Side-chain replacements in a minibinder against an Asgard molybdopterin dinucleotide-binding domain-containing protein

The target was a molybdopterin dinucleotide-binding domain-containing protein from the Asgard group.

Target sequence: MNDEGVNVVLTSGRTLKQGRGMELGKLNQEYIDAVAICEIDKSTFSALGVEEGDPVRIETTYGSVVVRSALDRRAEPGVAFIPCGPYANVILDSDTSESGMPGFKTMDAKILPAKGESILSTEELLKIMTEGS

Starting binder sequence: SPNFVFEIADRYERGEVTPDEAIAEMRRKTREFLRQFRPGSRRWRRLRNTFYDTIEFVEEVVYEREAQQ

The predicted pose of the binder on its target:
Amino acid sequence: MNDEGVNVVLTSGRTLKQGRGMELGKLNQEYIDAVAICEIDKSTFSALGVEEGDPVRIETTYGSVVVRSALDRRAEPGVAFIPCGPYANVILDSDTSESGMPGFKTMDAKILPAKGESILSTEELLKIMTEGS
Amino acid sequence: SPNFVFEIADRYERGEVTPDEAIAEMRRKTREFLRQFRPGSRRWRRLRNTFYDTIEFVEEVVYEREAQQ
């Protein structure tokens, strides 16, 4: 296994934009667009060698997921953010002890380029979670 | 189909259910779906969190629209 990924501190939380202004008739796709994303600091973006919008893979001890990358010019070096949702739930600890603050979580992660890899739909993620594969 | 949250959201959009009815049905179906898994297991927790995150998203959209009349 090569080690071309970039180590970051991954944070997660709810975003106000998840439901604002959305069209109900396209709600599933708009949800995917809103939450299958990782906001990444400039220095990490440069080290990855990807362009804004390119898919990236996020790996933690809990799992791996492919999402869109986005540049967050305000982020501190080495800090990344993923919105609460099915994609975050693949890679973050699901311990219920955090039930009062579901979106306040940090952990170590590795981000890798994922050129040519697909972002799964929410239905595909649910099927995988249901079947345990 | 595990996609029932969005299927119910479509029924709300078509005027077949009220916002409160839609959210209640989503939560009820989630509880029913989760019964097939061991409570507290990793799979149970991921599914529960995923459904509730999805329902919360839909809830925000639905009630934001209702607040606009």

All structures and binding outcomes described here were computational predictions, not measurements.

Trial 1. The starting binder received P2->L and F57->Y. P2, in the N-terminal loop, had rested on target L126, and F57, in helix 3, on target M22, L27 and Y31. Predicted binding improved, and this design became the current lead. L2 reached target K127 as well as L126, while Y57 exchanged target M22 for K17. The longer reach of leucine may have helped, but the two replacements were not separated here.

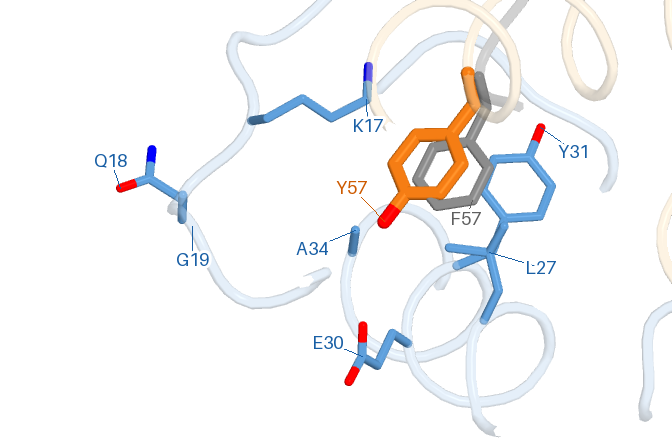
F57->Y near target K17, L27, E30 and Y31, with the old side chain in gray, the new one in orange and target residues in blue. Only one of the repeated predictions is pictured each time, with dashes for its possible hydrogen bonds; the text follows the consensus of the predictions, so the two can differ.

Trial 2. T54->I replaced a helix 3 threonine that lay against target Y31 and hydrogen-bonded to it. The replacement was predicted to be advantageous and was carried forward. I54 gave up the hydrogen bond but touched both target Y31 and P86, and binder F33 and L47 gained contact with target T130. A nonpolar side chain spanning the two rings probably suited this site better than a hydroxyl group.

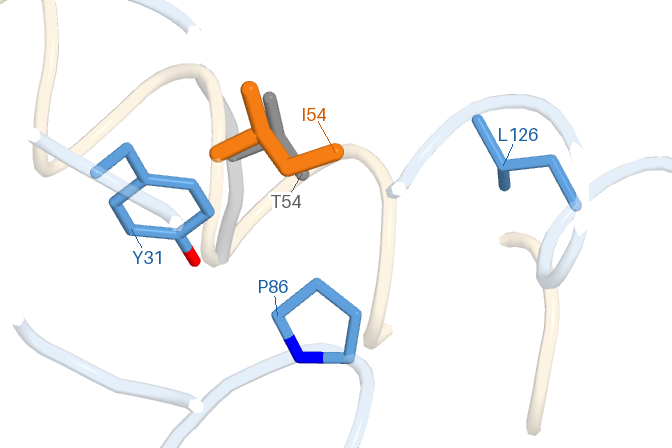
T54->I with target Y31, P86 and L126.

Trial 3. L2->A and I54->T changed the residues touching target L126 and K127, and target Y31 and P86, respectively. The pair underperformed the current lead in silico and was not kept. A2 retained only L126, and T54 recovered the hydrogen bond to Y31 but lost P86. The salt bridge from binder E60 to target R14 also disappeared. Reduced nonpolar contact at either position could have been responsible.

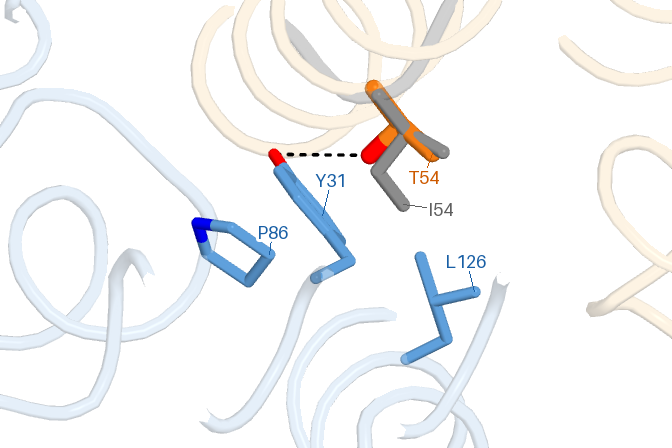
I54->T with target Y31, P86 and L126.

Trial 4. E13->R in helix 1 was combined with V61->A in helix 3. E13 had only grazed target M22, E23 and L24, whereas V61 sat against target M22 and L27. The modelled interface improved, and both replacements entered the current lead. R13 settled against target M22 and G25, and A61 kept both of valine's partners. Hydrogen bonds also appeared from binder R45 to target S94 and from binder Y57 to target E30. Removing a negative charge near target E23 may have contributed, although neither replacement was tested alone.

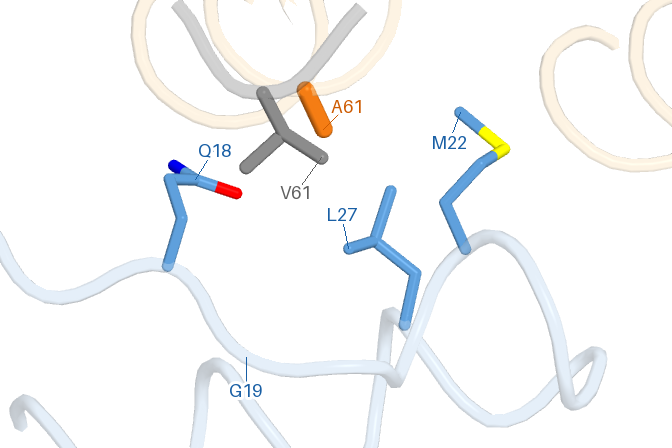
V61->A with target Q18, G19, M22 and L27.

Trial 5. I54->V removed one carbon from the side chain lying against target Y31 and P86. Predicted binding was reduced, so isoleucine stayed. Valine still met Y31 but fell short of P86. Because both residues are nonpolar and beta-branched, the result suggested that length mattered here in addition to hydrophobicity.

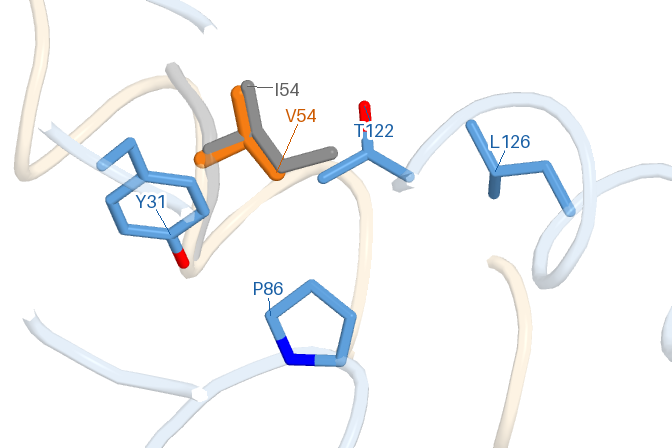
I54->V with target Y31, P86, T122 and L126.

Trial 6. D53->Y replaced a helix 3 aspartate that touched target G85 and hydrogen-bonded to target N89. It was predicted to be harmful and was dropped. The tyrosine covered target C84, G85 and N89 without forming that bond, and binder R46 no longer packed against N89. The added surface apparently did not compensate for a well-placed polar group.

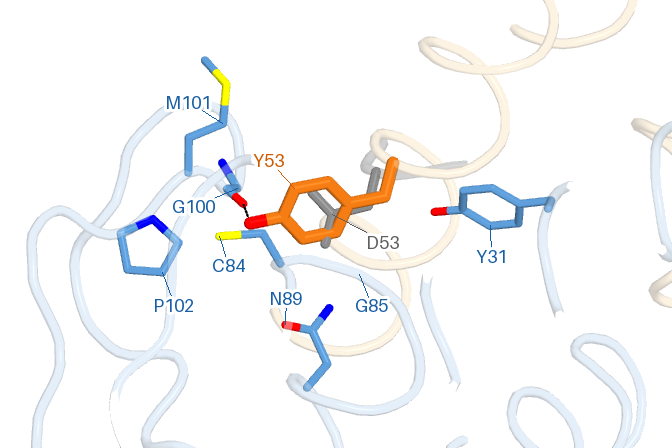
D53->Y with target C84, G85 and N89 among the surrounding residues.

Trial 7. F6->T and L47->T were made together. F6, in helix 1, had nestled against target L27, N28 and Y31, and L47, in helix 3, against target M129. The modelled interface deteriorated sharply, and the current lead stood. T6 had no consistent target partner, and T47 only brushed target L126, M129 and T130. Threonine was probably too small and polar for one or both of these hydrophobic sites.

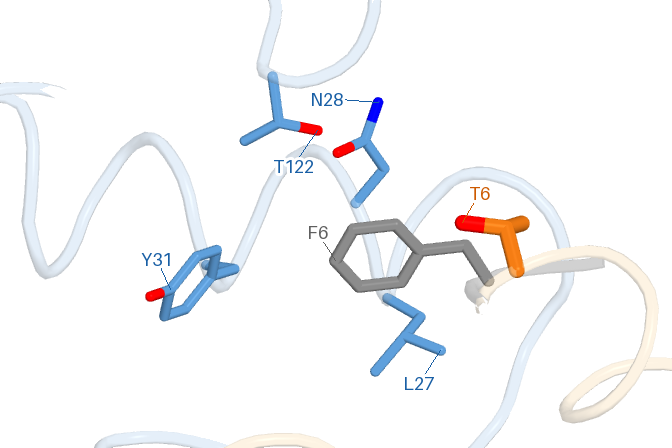
F6->T with target L27, N28, Y31 and T122.

Trial 8. R45->N replaced a helix 3 arginine that formed a hydrogen bond with target S94 and a salt bridge with target D95. The replacement was predicted to be tolerated, with no clear gain, and the current lead kept R45. N45 made only marginal contact with either residue. These polar interactions seemed to add little, perhaps because water could satisfy the same groups.

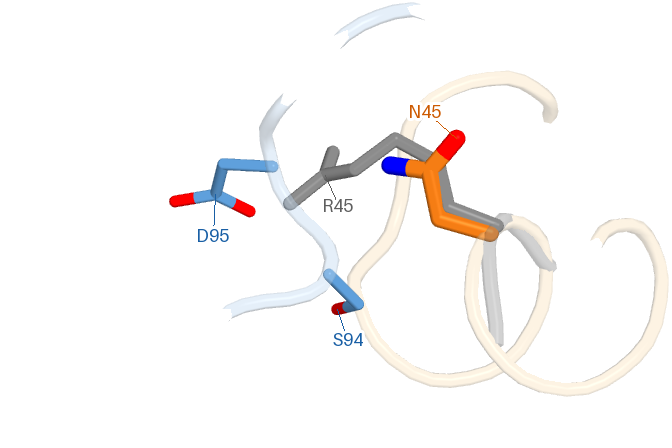
R45->N with target S94 and D95.

Trial 9. L2->P was paired with R43->K. L2 had contacted target L126 and K127, while R43, in helix 3, lay against target T130 and hydrogen-bonded to its backbone. Predicted binding fell, and neither replacement was retained. P2 lost K127, and K43 bonded to the backbones of target T130 and G132 but no longer packed against T130. Either loss of packing could have contributed.

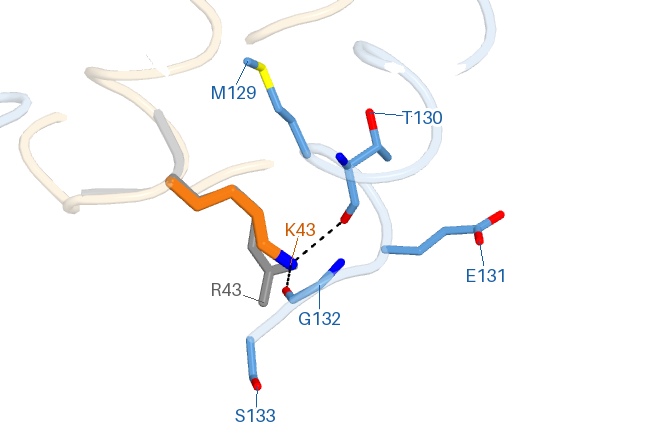
R43->K with target residues M129 through S133.

Trial 10. V58->W replaced a helix 3 valine in contact with target L27. It was predicted to be severely damaging and was discarded. The tryptophan met target M22 instead of L27, binder Y12 lost its own contact with M22, and binder Y57 lost its hydrogen bond to target E30. The indole ring was probably too large for the valine's space and disturbed its neighbors.

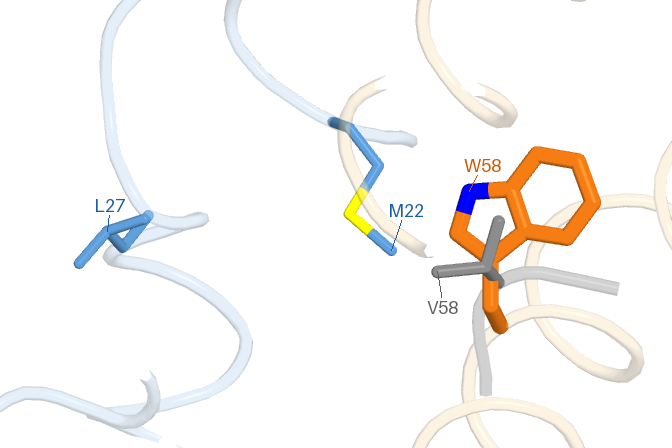
V58->W with target M22 and L27.

Trial 11. L2->P alone restored the starting residue at the loop position touching target L126 and K127. This design greatly underperformed the current lead in silico, and leucine remained. Proline again touched only L126, and binder Y12 and R13 both lost target M22. The result supported a role for leucine in the gain of trial 1, plausibly through its reach or its freer backbone. The contacts did not clearly explain why the penalty was milder alongside R43->K.

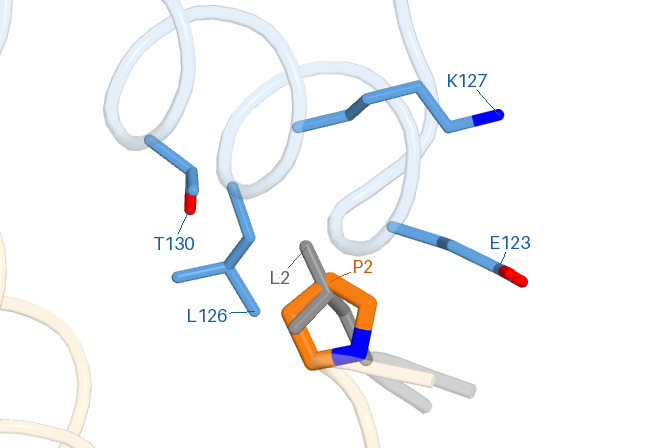
L2->P with target E123, L126, K127 and T130.

Trial 12. I54->T and E64->Q were introduced in helix 3, where I54 spanned target Y31 and P86 and E64 had no regular target partner. The modelled interface deteriorated, and the pair was set aside. Q64 picked up target Q18, but T54 touched only Y31. Loss of P86 was the likelier cause, given trials 2 and 5, though the separate effect of Q64 was unknown.

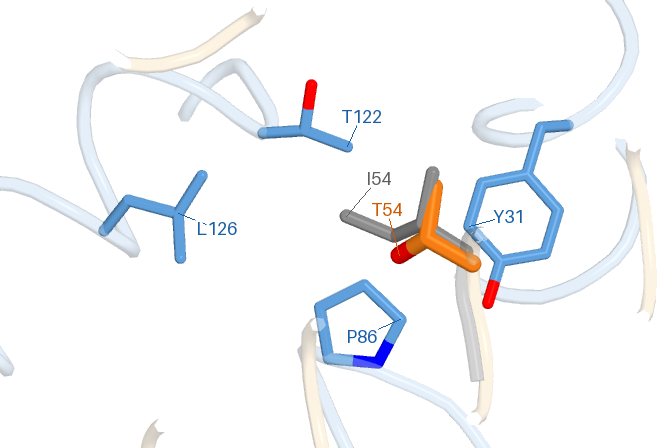
I54->T with target Y31, P86, T122 and L126.

Trial 13. Y12->W was combined with T50->S. Y12, in helix 1, had touched target M22, and T50, in helix 3, had sat among target P86, L126 and M129 while hydrogen-bonding to target N89. The combination was predicted to be harmful and was not adopted. W12 made no lasting target contact. S50 kept the hydrogen bond but lost L126, presumably for want of threonine's methyl group. The cost could not be assigned to either replacement.

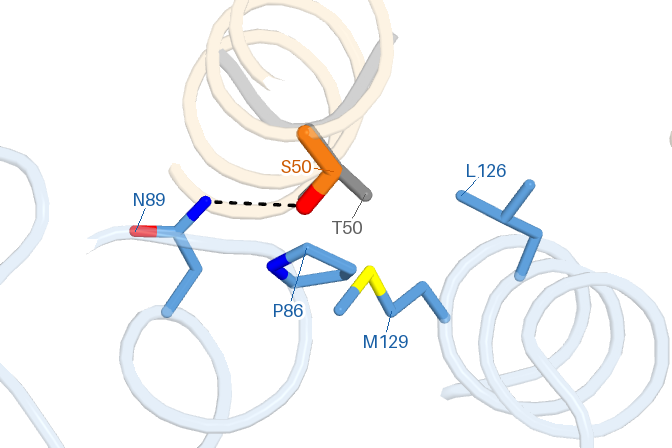
T50->S with target P86, N89, L126 and M129.

Trial 14. R13->V and V58->K altered the arginine lying against target M22 and G25 and the valine lying against target L27. Predicted binding was greatly reduced, leaving the current lead in place. V13 touched target M22 and L24, while K58 traded packing against L27 for a hydrogen bond to its backbone. Placing a charge at a nonpolar contact was a plausible cause, although the loss of R13 may also have mattered.

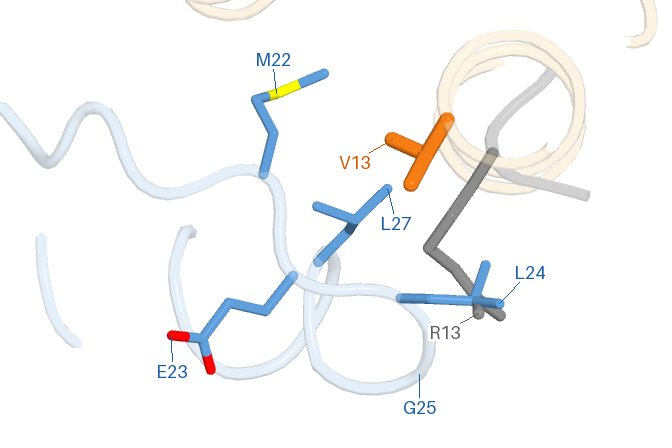
R13->V with target M22, E23, L24, G25 and L27.

Trial 15. L47->T alone replaced the leucine resting on target M129. The modelled interface deteriorated markedly, and L47 was retained. T47 only skimmed target L126, M129 and T130, and farther away binder Y12 and R13 shifted from target M22 to L24. This position appeared to need a longer hydrophobic side chain. Since this replacement sufficed for a large loss, trial 7 did not establish how much binder F6 contributed.

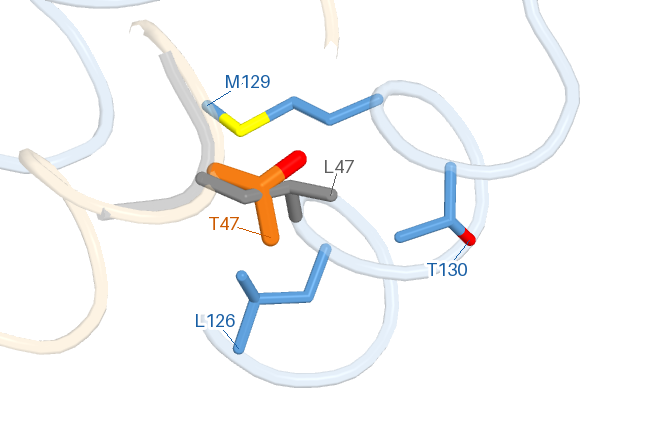
L47->T with target L126, M129 and T130.

Trial 16. Y57->N replaced the tyrosine that contacted target L27 and Y31 and hydrogen-bonded to target E30. Predicted binding was essentially unchanged, and the current lead kept Y57. Of those partners, N57 retained only Y31. Neither the ring nor its hydrogen bond therefore seemed essential, which the contacts alone would not have suggested.

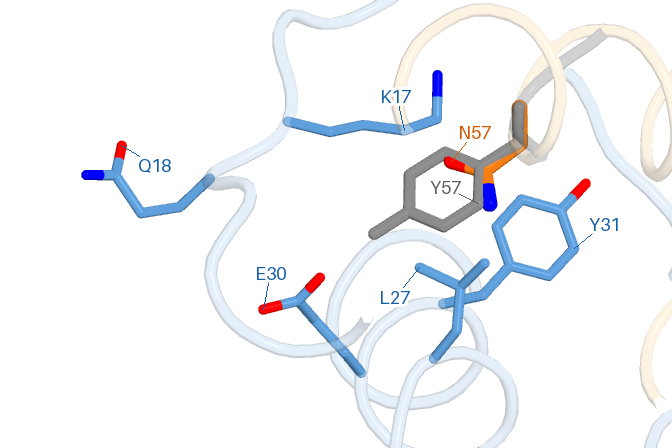
Y57->N with target K17, Q18, L27, E30 and Y31.

Trial 17. D10->P in helix 1 accompanied E60->Q in helix 3. D10 had made only glancing contact with target G25, whereas E60 formed a salt bridge with target R14. The design underperformed in silico and was not carried forward. P10 had no stable target contact, and Q60 lost the salt bridge, lightly touching target L16 and K17 instead. The missing charge, proline's tendency to disrupt helices, or both could have accounted for the result.

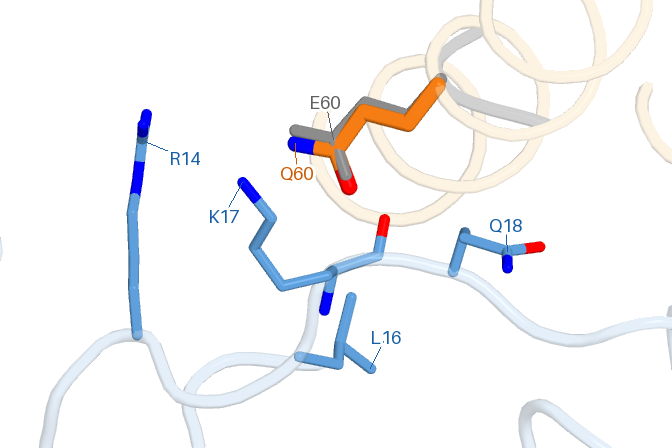
E60->Q with target R14, L16, K17 and Q18.

Trial 18. N3->R was made with E56->W. N3, in the N-terminal loop, had hydrogen-bonded to target N28 and touched target E123, and E56, in helix 3, had formed a salt bridge with target R14. The pair was predicted to be damaging and was not kept. R3 retained E123 but lost the bond to N28, and W56 lay against target R14 with no charge to offer it. Either lost polar interaction might have explained the decline.

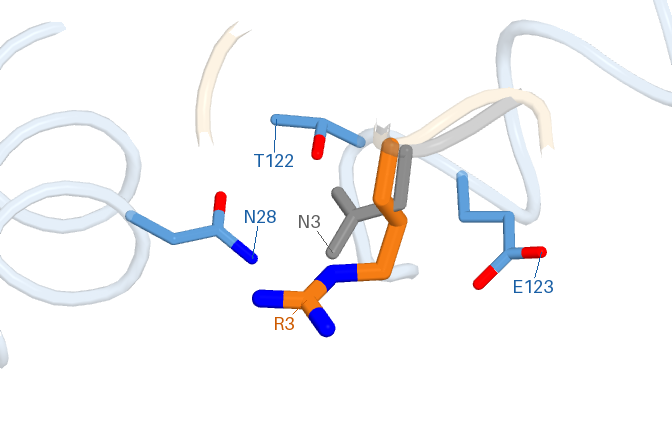
N3->R with target N28, T122 and E123.

The best design overall was that of trial 4, carrying P2->L, E13->R, T54->I, F57->Y and V61->A. It far outperformed the starting binder in silico, and its interface was predicted with confidence.

Final binder sequence: SLNFVFEIADRYRRGEVTPDEAIAEMRRKTREFLRQFRPGSRRWRRLRNTFYDIIEYVEEAVYEREAQQ

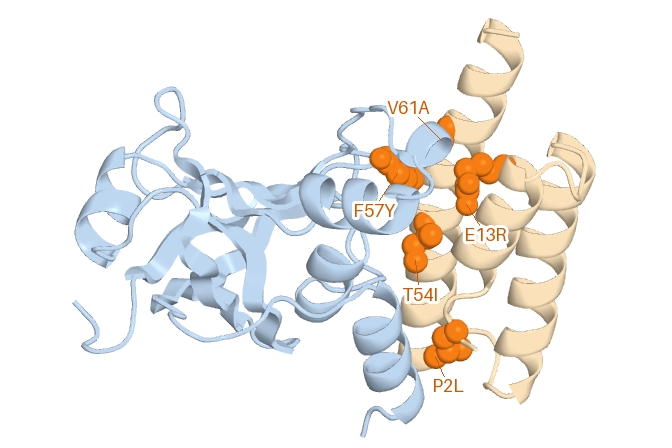
The final complex, with the target in pale blue, the binder in pale orange and side chains that differ from the start as orange spheres.

The predictions favored a binder that laid helix 3 across the target with well-sized nonpolar side chains, supported by the N-terminal loop and helix 1. Single replacements gave the clearest evidence, favoring leucine at binder position 2 against target L126 and K127, leucine at 47 against target M129, isoleucine at 54 against target Y31 and P86, and a compact valine at 58 against target L27. At position 53, an aspartate hydrogen-bonded to target N89 was preferred to tyrosine.

Paired replacements gave less certain support for acidic residues at binder positions 56 and 60 facing target R14, phenylalanine at 6 beside target L27 and Y31, threonine at 50 beside target N89 and L126, and the combination of binder R13 and A61 near target M22. Positions 45 and 57 each accepted asparagine with little predicted effect. The predictions argued against proline at 2, shorter or more polar side chains at 47 and 54, and bulk or possibly charge at 58.